The target is a chalcone isomerase family protein from Pseudomonadota, possibly shown here as a single domain. The family takes its name from the plant enzyme that helps make flavonoids.

Target: MAGIAVAGHTRFAGKQLQLNGTGVRRLYGFRVYVASLYLAEPARAASQILERDLPRRLQLVLLRDTTTEQNLDALKEGLIDNNSAAELDAIKPEVTRFMGLIQQVHEVPSGTEIQLDYLPGKGTYTRIGNRDLGLVPGERFNRALLKIWLGDNPIQLTLKRSLLGLESPTL

The binder is a 69-residue chain of three helices.

Starting design: MSEKEKREKEIEEFMKKYMKENGIYPIPEDEKIIKDFFKLILAGKNPSKDIEDALKFLAYLKELQEKRQ

Modelled complex:
């Protein structure tokens, strides 16, 4: 996928996860990252992921350098576009914590691997490159976060479809 | 002016000339897209790719313009 090797399965917290889909985030004619979604059970609809409390991994591998400011701006926009004001208010501490964790990393160069791992009963674990950034608790936060890619107003519709196994990953 | 500002101005001047010569006419709705392009390019530390990246972006703008018609 865009020169990036994509594993067919992965392990997280003793859980075996299978590749559900992979695709390329494109912005203004540029390839920005490869996204890969790993699930405990196959899913072809967003509801099968967002409405089930199961372990999952979203892996991003950067194809260009990005700044933390750009990444935070994209996260804020994606959260606002896919969650009601009431939903965001209910998870405001978790969103604030997540943004604070991301701010510890000033630049994210091309080739950097980002892992967003969800473990039921715990929450979202974030790794950027070799840095474990920590846990943001709760299912509600992870569901809100994943809506950026899988929600009703996803950052890129073709990427959503690819993560759901509905399009060729090489398009 | 700073090195970043100088770099940005050089890209901007190239793009303006190219757009005029190639019939690319951004509309006000494109302002955010153009601003985001500059943020993306200037995040990279190697300015030697700036013209190549600008050409890719200009091709994107031309396609967007053509889809509006």
């Amino acid at each position: 996928m865009a020169g990036i090797a994509v594993a067919g399965h992965t392990r997280f917290a003793g859980k075996q996860l299978q590749l559900n889909g992979t695709g390329v985030r494109r912005l203004y004619g540029f390839r920005v990252y490869v996204a890969s979604l790993y699930l405990a059970e196959p899913a072809r609809a967003a509801s099968q992921i967002l409405e089930r409390d199961l372990p999952r991994r979203l892996q991003l591998v950067l194809l260009r350098d990005t700044t933390t400011e750009q990444n935070l701006d994209a996260l804020k926009e994606g959260l606002i576009d896919n969650n009601s004001a009431a939903e965001l208010d209910a998870i405001k501490p978790e969103v604030t914590r997540f943004m604070g964790l991301i701010q510890q990393v000033h630049e994210v160069p091309s080739g950097t691997e980002i892992q967003l791992d969800y473990l039921p009963g715990k929450g979202t674990y974030t790794r950027i490159g070799n840095r474990d950034l920590g846990l943001v608790p709760g299912e509600r936060f992870n569901r809100a976060l994943l809506k950026i890619w899988l929600g009703d107003n996803p950052i890129q519709l073709t990427l959503k479809r690819s993560l759901l196994g509905l399009e060729s990953p090489t398009l | 002016m700073s090195e970043k500002e100088k770099r940005e101005k050089e890209i901007e001047e190239f793009m303006k000339k190219y757009m005029k010569e190639n019939g690319i006419y951004p509309i006000p709705e494109d302002e955010k897209i153009i601003k985001d392009f500059f943020k993306l390019i200037l995040a990279g530390k190697n300015p030697s790719k700036d013209i190549e990246d600008a050409l890719k972006f200009l091709a994107y703008l031309k396609e967007l313009q053509e889809k509006r018609q």

Everything said here about structure and binding is a reasonable guess from computation, not a measurement.

The starting design sits on the target with its second and third helices and the loop between them; helix 1 makes no steady contact. The center of the site is greasy and aromatic. On helix 2, Ile33 and Asp36 meet the target's Tyr28, while Phe37, Leu40 and Ile41 cover the target's Phe30. On helix 3, Asp53, Lys56 and Phe57 also reach Phe30, and Tyr60 lies against Tyr28. Charged pairs ring this patch: binder Asp53 with target Arg64, and binder Lys32, Lys39 and Lys45 with target Glu77, Asp73 and Glu107. This is the first current lead.

## Ile33 and Phe57

This design has leucine in place of Ile33 and tryptophan in place of Phe57. Ile33 rests on the target's Tyr28 from helix 2; Phe57, on helix 3, covers both Tyr28 and Phe30.

As a variant of the current lead, the double swap is predicted to be a weaker binder of the target, and the lead stays. Neither new side chain can be placed with confidence. Both swaps stay hydrophobic, so lost greasiness isn't the issue; tryptophan's extra bulk may be hard to fit, though the two effects can't be separated.

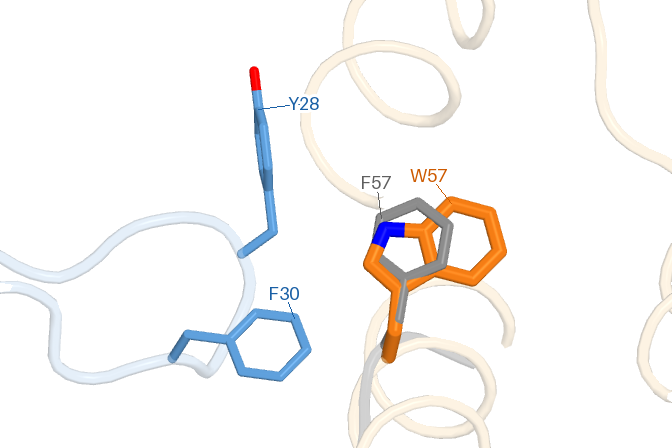
Close-up of tryptophan in place of Phe57 near the target's Tyr28 and Phe30, with the old side chain gray, the new one orange and the target's residues blue. The close-ups each come from a single predicted structure, whose polar contacts are dashed; some don't hold up in repeat predictions, and the text doesn't count them.

## Leu40

Here there is one swap, methionine in place of Leu40. This helix 2 residue packs against the target's Phe30 and Arg64.

Once methionine is introduced, the modelled interaction between binder and target persists essentially unaltered, and the swap isn't carried forward. Met40 still covers Phe30 and now touches the target's Leu27 and Tyr28, but gives up Arg64. The likely reading is an even trade between two hydrophobic side chains.

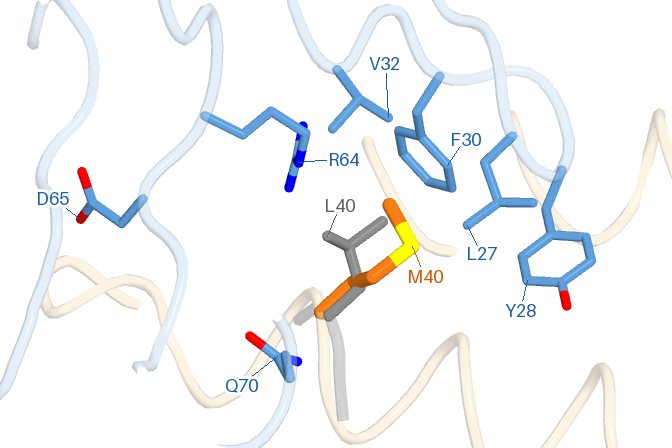
Close-up of methionine in place of Leu40, with the target's Leu27, Tyr28, Phe30, Val32, Arg64, Asp65 and Gln70 drawn.

## Asp36 and Lys39

The next design puts methionine in place of Asp36 and serine in place of Lys39. Asp36 hydrogen-bonds to the target's Tyr28 and packs on it. Lys39 pairs with the target's Asp73, lies against Gln70, and hydrogen-bonds to Gln70 through its own backbone.

For the binder in complex with the target, this pair is predicted to be an affinity-reducing change, so the lead stands. The new contacts are too uncertain to describe. Both swaps remove a charge, and serine can't replace lysine's pairing with Asp73, which may be part of the cost.

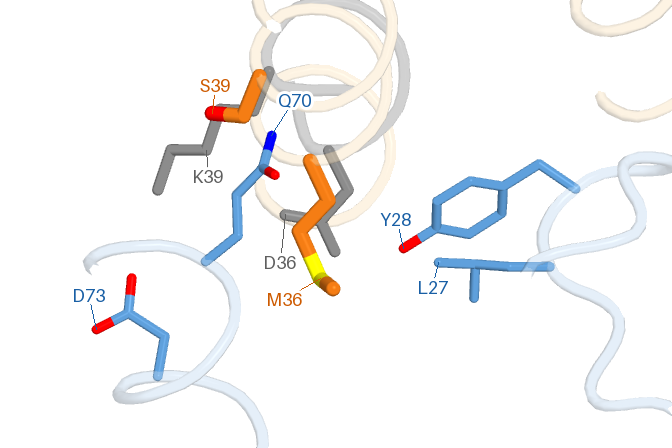
Close-up of methionine in place of Asp36 and serine in place of Lys39, with the target's Leu27, Tyr28, Gln70 and Asp73 drawn.

## Ala43 and Tyr60

Now glutamate comes in place of Ala43 and phenylalanine in place of Tyr60. Ala43, near the end of helix 2, packs on the target's Thr66; Tyr60, on helix 3, packs on Tyr28.

Here is the call for the pair: predicted binding is down, by a large margin, and the lead is unchanged. The model offers no reliable position for either new side chain. Phenylalanine keeps the ring and loses only a hydroxyl, whereas glutamate brings size and charge to a spot held by a tiny side chain. That makes glutamate the likelier culprit, without proving it.

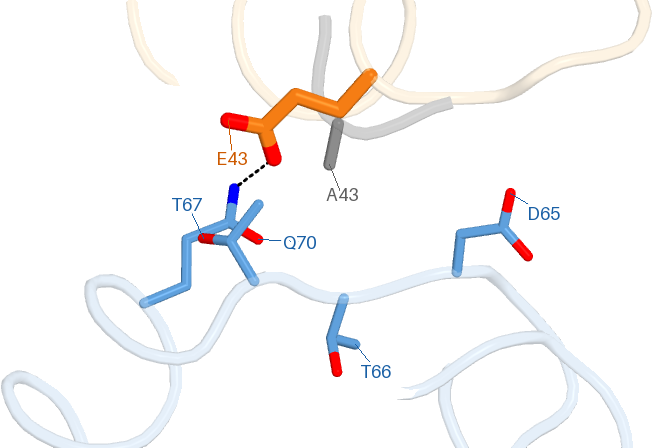
Close-up of glutamate in place of Ala43, with the target's Asp65, Thr66, Thr67 and Gln70 drawn.

## Asp36, Asp53 and Phe57

Three swaps arrive together: glutamate in place of Asp36, serine in place of Asp53 and leucine in place of Phe57. Asp36 bonds to and packs on the target's Tyr28. Asp53 forms a salt bridge with Arg64 and touches Phe30, and Phe57 covers Tyr28 and Phe30.

The target is predicted to associate less readily with this variant than with the current lead, which is kept. How the three new residues sit is unclear. Serine has no charge to offer Arg64, a plausible contributor, but the loss can't be assigned to one swap.

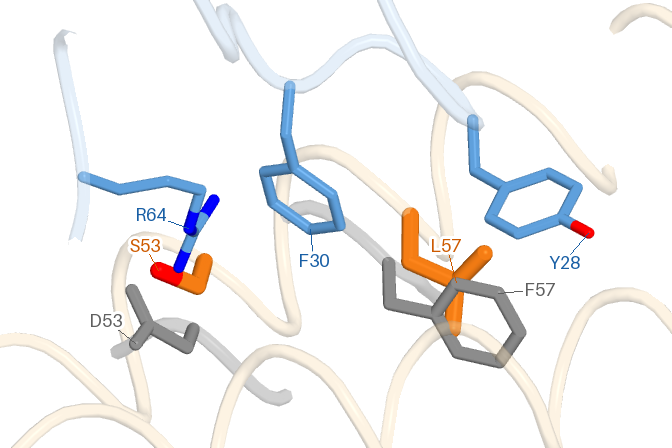
Close-up of leucine in place of Phe57 and serine in place of Asp53, with the target's Tyr28, Phe30 and Arg64 drawn.

## Asp53 and Lys56

This design carries isoleucine in place of Asp53 and arginine in place of Lys56. Asp53 again is the partner of the target's Arg64, and Lys56, one turn along helix 3, packs on Phe30.

As a variant of the current lead, it is predicted to be a far weaker binder of the target, and it is dropped. No dependable contacts emerge for either new residue. Arginine keeps lysine's positive charge, while isoleucine abolishes the negative one facing Arg64, so the second loss probably weighs more.

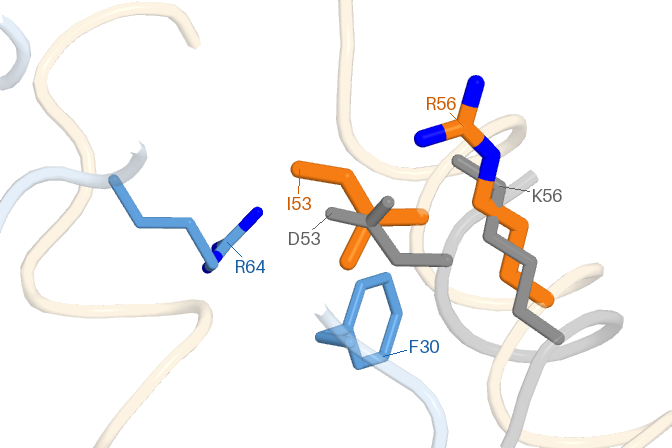
Close-up of isoleucine in place of Asp53 and arginine in place of Lys56, with the target's Phe30 and Arg64 drawn.

## Asp53

Tryptophan in place of Asp53 is the only swap here, so this position is tested alone. The aspartate it replaces holds the salt bridge to the target's Arg64 and packs on Phe30.

Once tryptophan is introduced, the predicted interaction between this binder and the target weakens greatly, and the lead stays as it was. The placement of the new ring is uncertain. Since a large aromatic next to Phe30 doesn't compensate, the likely problem is the missing negative charge opposite Arg64.

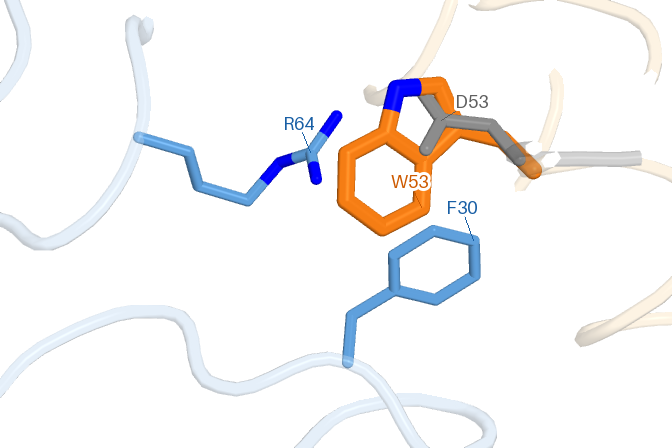
Close-up of tryptophan in place of Asp53, with the target's Phe30 and Arg64 drawn.

## Phe37, Ala43 and Phe57

Next come isoleucine in place of Phe37, isoleucine in place of Ala43 and histidine in place of Phe57. Phe37 covers the target's Phe30, Ala43 meets Thr66, and Phe57 spans Tyr28 and Phe30.

For the binder in complex with the target, the triple variant is predicted to be a strongly affinity-reducing change, and nothing is carried forward. The new contacts can't be read with any confidence. Two phenylalanines leave an aromatic patch at once, and histidine is more polar than the residue it replaces; either may contribute.

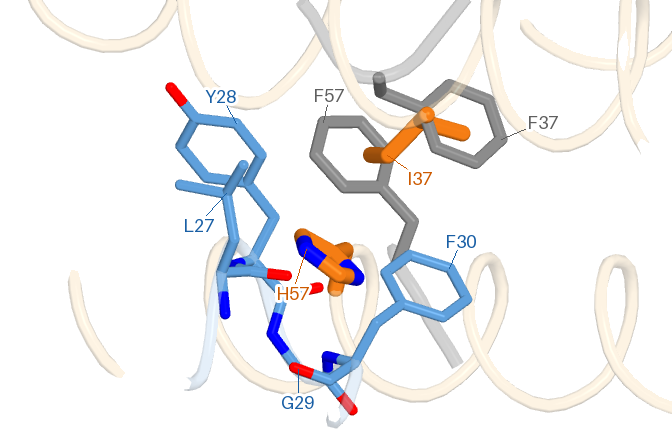
Close-up of histidine in place of Phe57 and isoleucine in place of Phe37, laid onto the earlier design's pose, with the target's Leu27, Tyr28, Gly29 and Phe30 drawn.

## Glu8, Phe38 and Gly44

Here lysine stands in place of Glu8, leucine in place of Phe38 and serine in place of Gly44. Glu8 on helix 1 and Phe38 on helix 2 have no steady contact with the target; Gly44, in the loop after helix 2, only grazes the target's Asp65.

Here is the call for the three: predicted binding is down, and the lead remains. The new side chains have no trustworthy placement. With so little contact at these positions beforehand, the interface doesn't explain the loss.

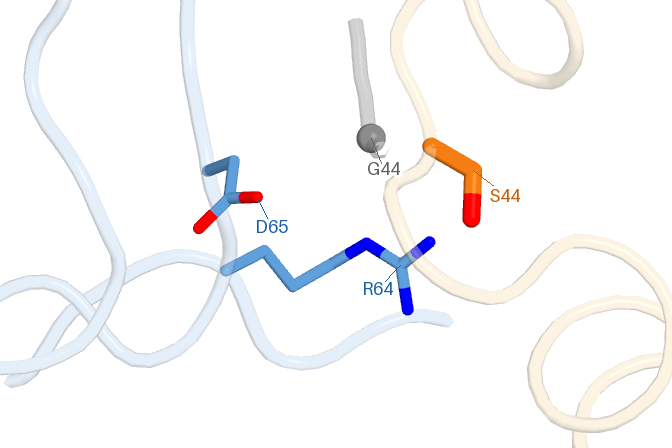
Close-up of serine in place of Gly44, laid onto the earlier design's pose, with the target's Arg64 and Asp65 drawn.

## Lys39, Lys45 and Tyr60

This design combines tyrosine in place of Lys39, methionine in place of Lys45 and arginine in place of Tyr60. The two lysines pair with the target's Asp73 and Glu107, Lys39 also engages Gln70, and Tyr60 packs on Tyr28.

The target is predicted to associate much less readily with this variant than with the current lead, which is retained. What replaces the old contacts is unknown. Two salt bridges and one aromatic contact are put at risk together, so the size of the drop is unsurprising, but its source can't be isolated.

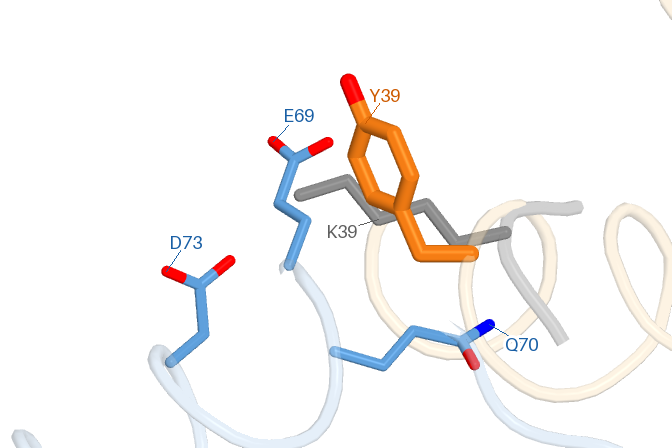
Close-up of tyrosine in place of Lys39, with the target's Glu69, Gln70 and Asp73 drawn.

## Ile41

The single swap is alanine in place of Ile41, a helix 2 residue that packs on the target's Phe30.

As a variant of the current lead, this is predicted to be an about equally effective binder of the target, and the lead keeps its isoleucine. Ala41 makes only a light touch on Arg64, while neighboring Leu40 shifts its packing from Arg64 to Leu27. The isoleucine's contact seems to add little, perhaps because other hydrophobic residues already cover Phe30.

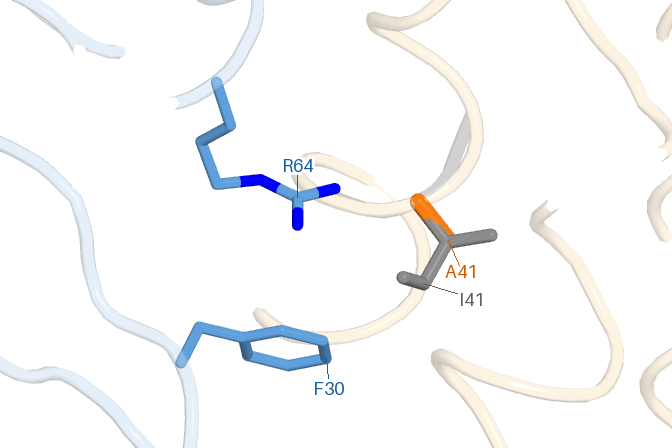
Close-up of alanine in place of Ile41, with the target's Phe30 and Arg64 drawn.

## Asp36, Ile41 and Ala43

Three helix 2 positions change: asparagine in place of Asp36, leucine in place of Ile41 and tyrosine in place of Ala43. They start out against the target's Tyr28, Phe30 and Thr66, respectively, with Asp36 also hydrogen-bonded to Tyr28.

Once these are introduced, the predicted interaction between the binder and the target weakens greatly, and the lead doesn't move. The new arrangement isn't resolved with confidence. Tyrosine is far bulkier than alanine, and crowding near Thr66 is a reasonable suspicion, though the other swaps cloud it.

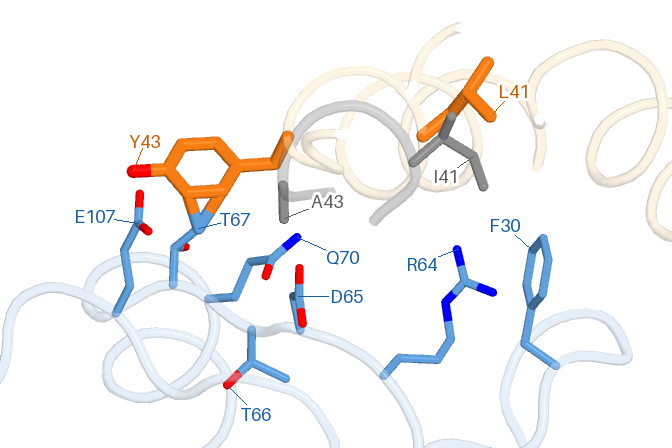
Close-up of tyrosine in place of Ala43 and leucine in place of Ile41, with the target's Phe30, Arg64, Asp65, Thr66, Thr67, Gln70 and Glu107 drawn.

## Gly44 and Asn46

In the loop between helices 2 and 3, glutamine comes in place of Gly44 and aspartate in place of Asn46. Gly44 just brushes the target's Asp65, and Asn46 has no steady contact.

For the binder in complex with the target, the pair is predicted to be an affinity-enhancing change, and both swaps are carried forward in a new lead. Gln44 packs on Arg64 and Asp65, and its side chain hydrogen-bonds to Asp65's backbone. Lys45 gains a backbone hydrogen bond to Asp65, while Ile41 lets go of Phe30. Glutamine gives the loop a polar side chain that glycine lacks, a likely source of the gain; Asp46 still touches nothing steadily, so its share is unknown.

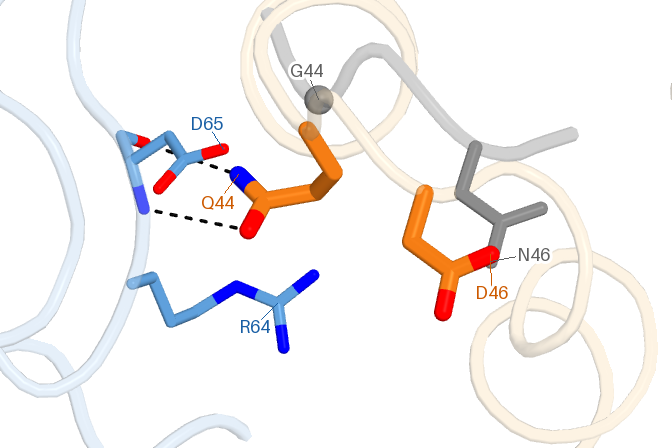
Close-up of glutamine in place of Gly44 and aspartate in place of Asn46, with the target's Arg64 and Asp65 drawn.

## Lys32, Lys39 and Gln44

On the new lead, glutamate goes in place of Lys32, methionine in place of Lys39 and lysine in place of Gln44. Lys32 now only skims the target's Glu77, Lys39 packs on Gln70 and bonds to it through its backbone, and Gln44 holds Arg64 and Asp65.

Here is the call for this trio: predicted binding is down, and the lead stays. The binder settles in a different pose, where Glu32 and Lys44 have no steady contact and Met39 lightly touches Asp65, Thr67 and Gln70. Losing Gln44's polar contacts probably hurts, but the shifted pose blurs each swap's part.

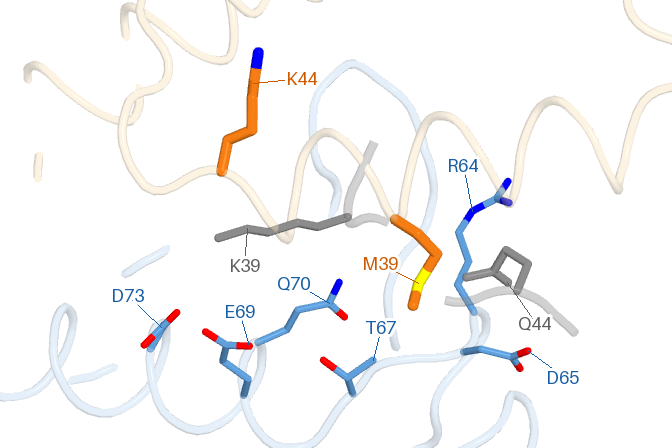
Close-up of methionine in place of Lys39 and lysine in place of Gln44, with the target's Arg64, Asp65, Thr67, Glu69, Gln70 and Asp73 drawn.

## Lys45

Methionine in place of Lys45 is tried alone. In the current lead this loop residue hydrogen-bonds to the target's Asp65 through its backbone.

The target is predicted to associate about as readily with this variant as with the current lead, so the lysine is kept. Met45 retains the backbone bond and packs on Asp65, Glu107 and Pro109. Because the bond doesn't depend on the side chain, the position plausibly tolerates the loss of charge.

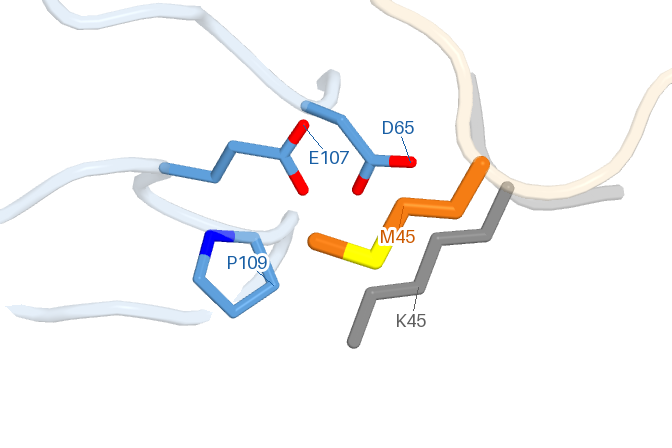
Close-up of methionine in place of Lys45, with the target's Asp65, Glu107 and Pro109 drawn.

## Ala43 and Lys45

Glutamate in place of Ala43 now comes with proline in place of Lys45. Ala43 still packs on the target's Thr66, and Lys45 still bonds to Asp65 through its backbone.

As a variant of the current lead, this is predicted to be a far weaker binder of the target, and it goes no further. Neither residue's new position is reliable. Proline restricts the very backbone that makes the Asp65 bond, which may matter, but glutamate at 43 is an equally open suspect.

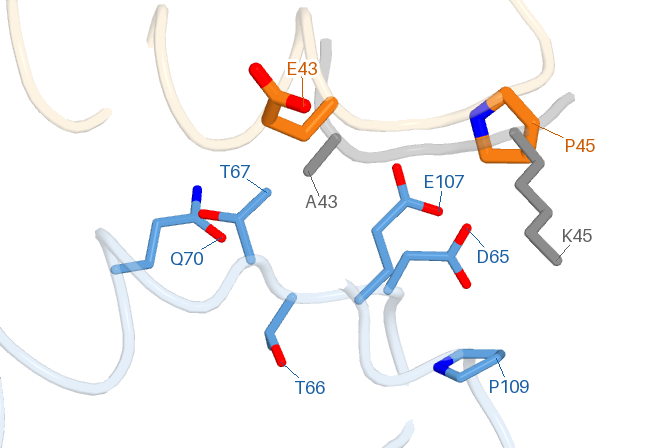
Close-up of glutamate in place of Ala43 and proline in place of Lys45, with the target's Asp65, Thr66, Thr67, Gln70, Glu107 and Pro109 drawn.

## Leu40, with the new loop

Methionine in place of Leu40 returns, this time beside Gln44 and Asp46. In this lead, Leu40 packs on the target's Phe30 alone.

Once methionine is introduced, the predicted interaction between this binder and the target strengthens, and Met40 joins the lead. It covers Leu27, Tyr28 and Phe30, though Lys39 stops packing on Gln70 and Ala43 leaves Thr66. The longer, flexible side chain probably earns its place by spreading over more of the hydrophobic patch, here without giving up an Arg64 contact of its own.

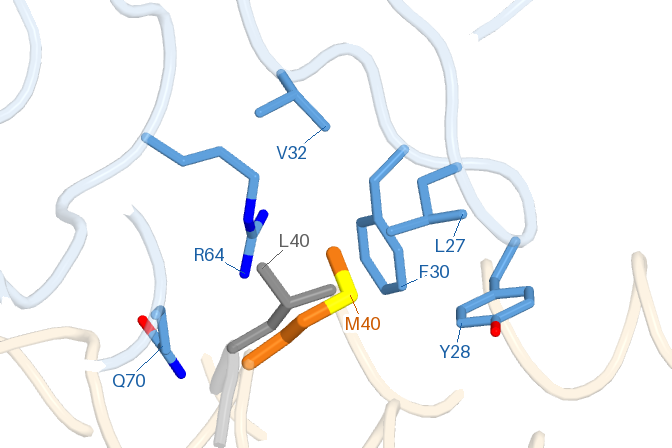
Close-up of methionine in place of Leu40, with the target's Leu27, Tyr28, Phe30, Val32, Arg64 and Gln70 drawn.

## Tyr25, Asp36 and Ile51

This design has asparagine in place of Tyr25, glycine in place of Asp36 and asparagine in place of Ile51. Only Asp36 touches the target, bonding to and packing on Tyr28; Tyr25 lies in a loop and Ile51 on helix 3.

For the binder in complex with the target, the trio is predicted to be an affinity-enhancing change, and all three swaps enter the lead. Gly36 merely brushes Tyr28, the two asparagines make no steady contact, and Met40 picks up Arg64. These contacts don't account for the gain, and no single swap can claim it.

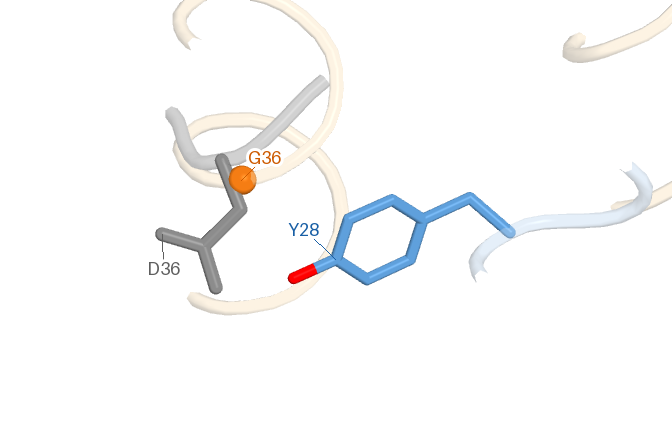
Close-up of glycine in place of Asp36, with the target's Tyr28 drawn.

## The best design and what the target wants

That last lead is the best design overall, predicted to bind far better than the start. It carries Asn25, Gly36, Met40, Gln44, Asp46 and Asn51.

Best design: MSEKEKREKEIEEFMKKYMKENGINPIPEDEKIIKGFFKMILAQKDPSKDNEDALKFLAYLKELQEKRQ

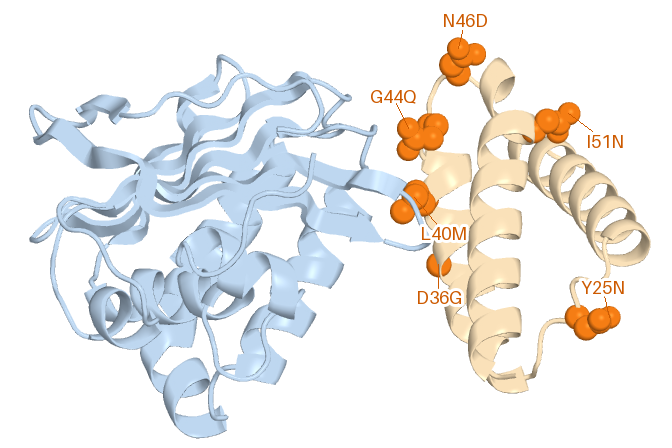
The whole complex, with the target pale blue, the binder pale orange and the side chains that differ from the start shown as orange spheres.

The predictions favor a hydrophobic, partly aromatic face over the target's Leu27, Tyr28 and Phe30, edged by polar contacts to Arg64, Asp65 and Gln70. Binder positions 33, 37, 40, 57 and 60 carry that face. Phenylalanine at 37 and 57 and tyrosine at 60 look worth keeping, although their replacements were only tried in company. Methionine suits 40, most clearly once the loop is improved. Position 41 matters less, since alanine there costs almost nothing.

Asp53 is the firmest lesson: it wants a negative charge facing Arg64, and tryptophan alone there is predicted to be very costly. Position 44 favors glutamine, which reaches Arg64 and Asp65, with Asp46's contribution unresolved. At 45, the backbone bond to Asp65 seems to matter more than the side chain, so methionine is tolerated and proline is a risk. Lys39 is best left alone, as every group of swaps that altered it lost ground.

Larger side chains at 43 are best avoided, since each group containing one is predicted to do far worse, though none was tested alone. Asp36 is a caution against trusting a single contact: its hydrogen bond to Tyr28 looks valuable, yet the best design does without it.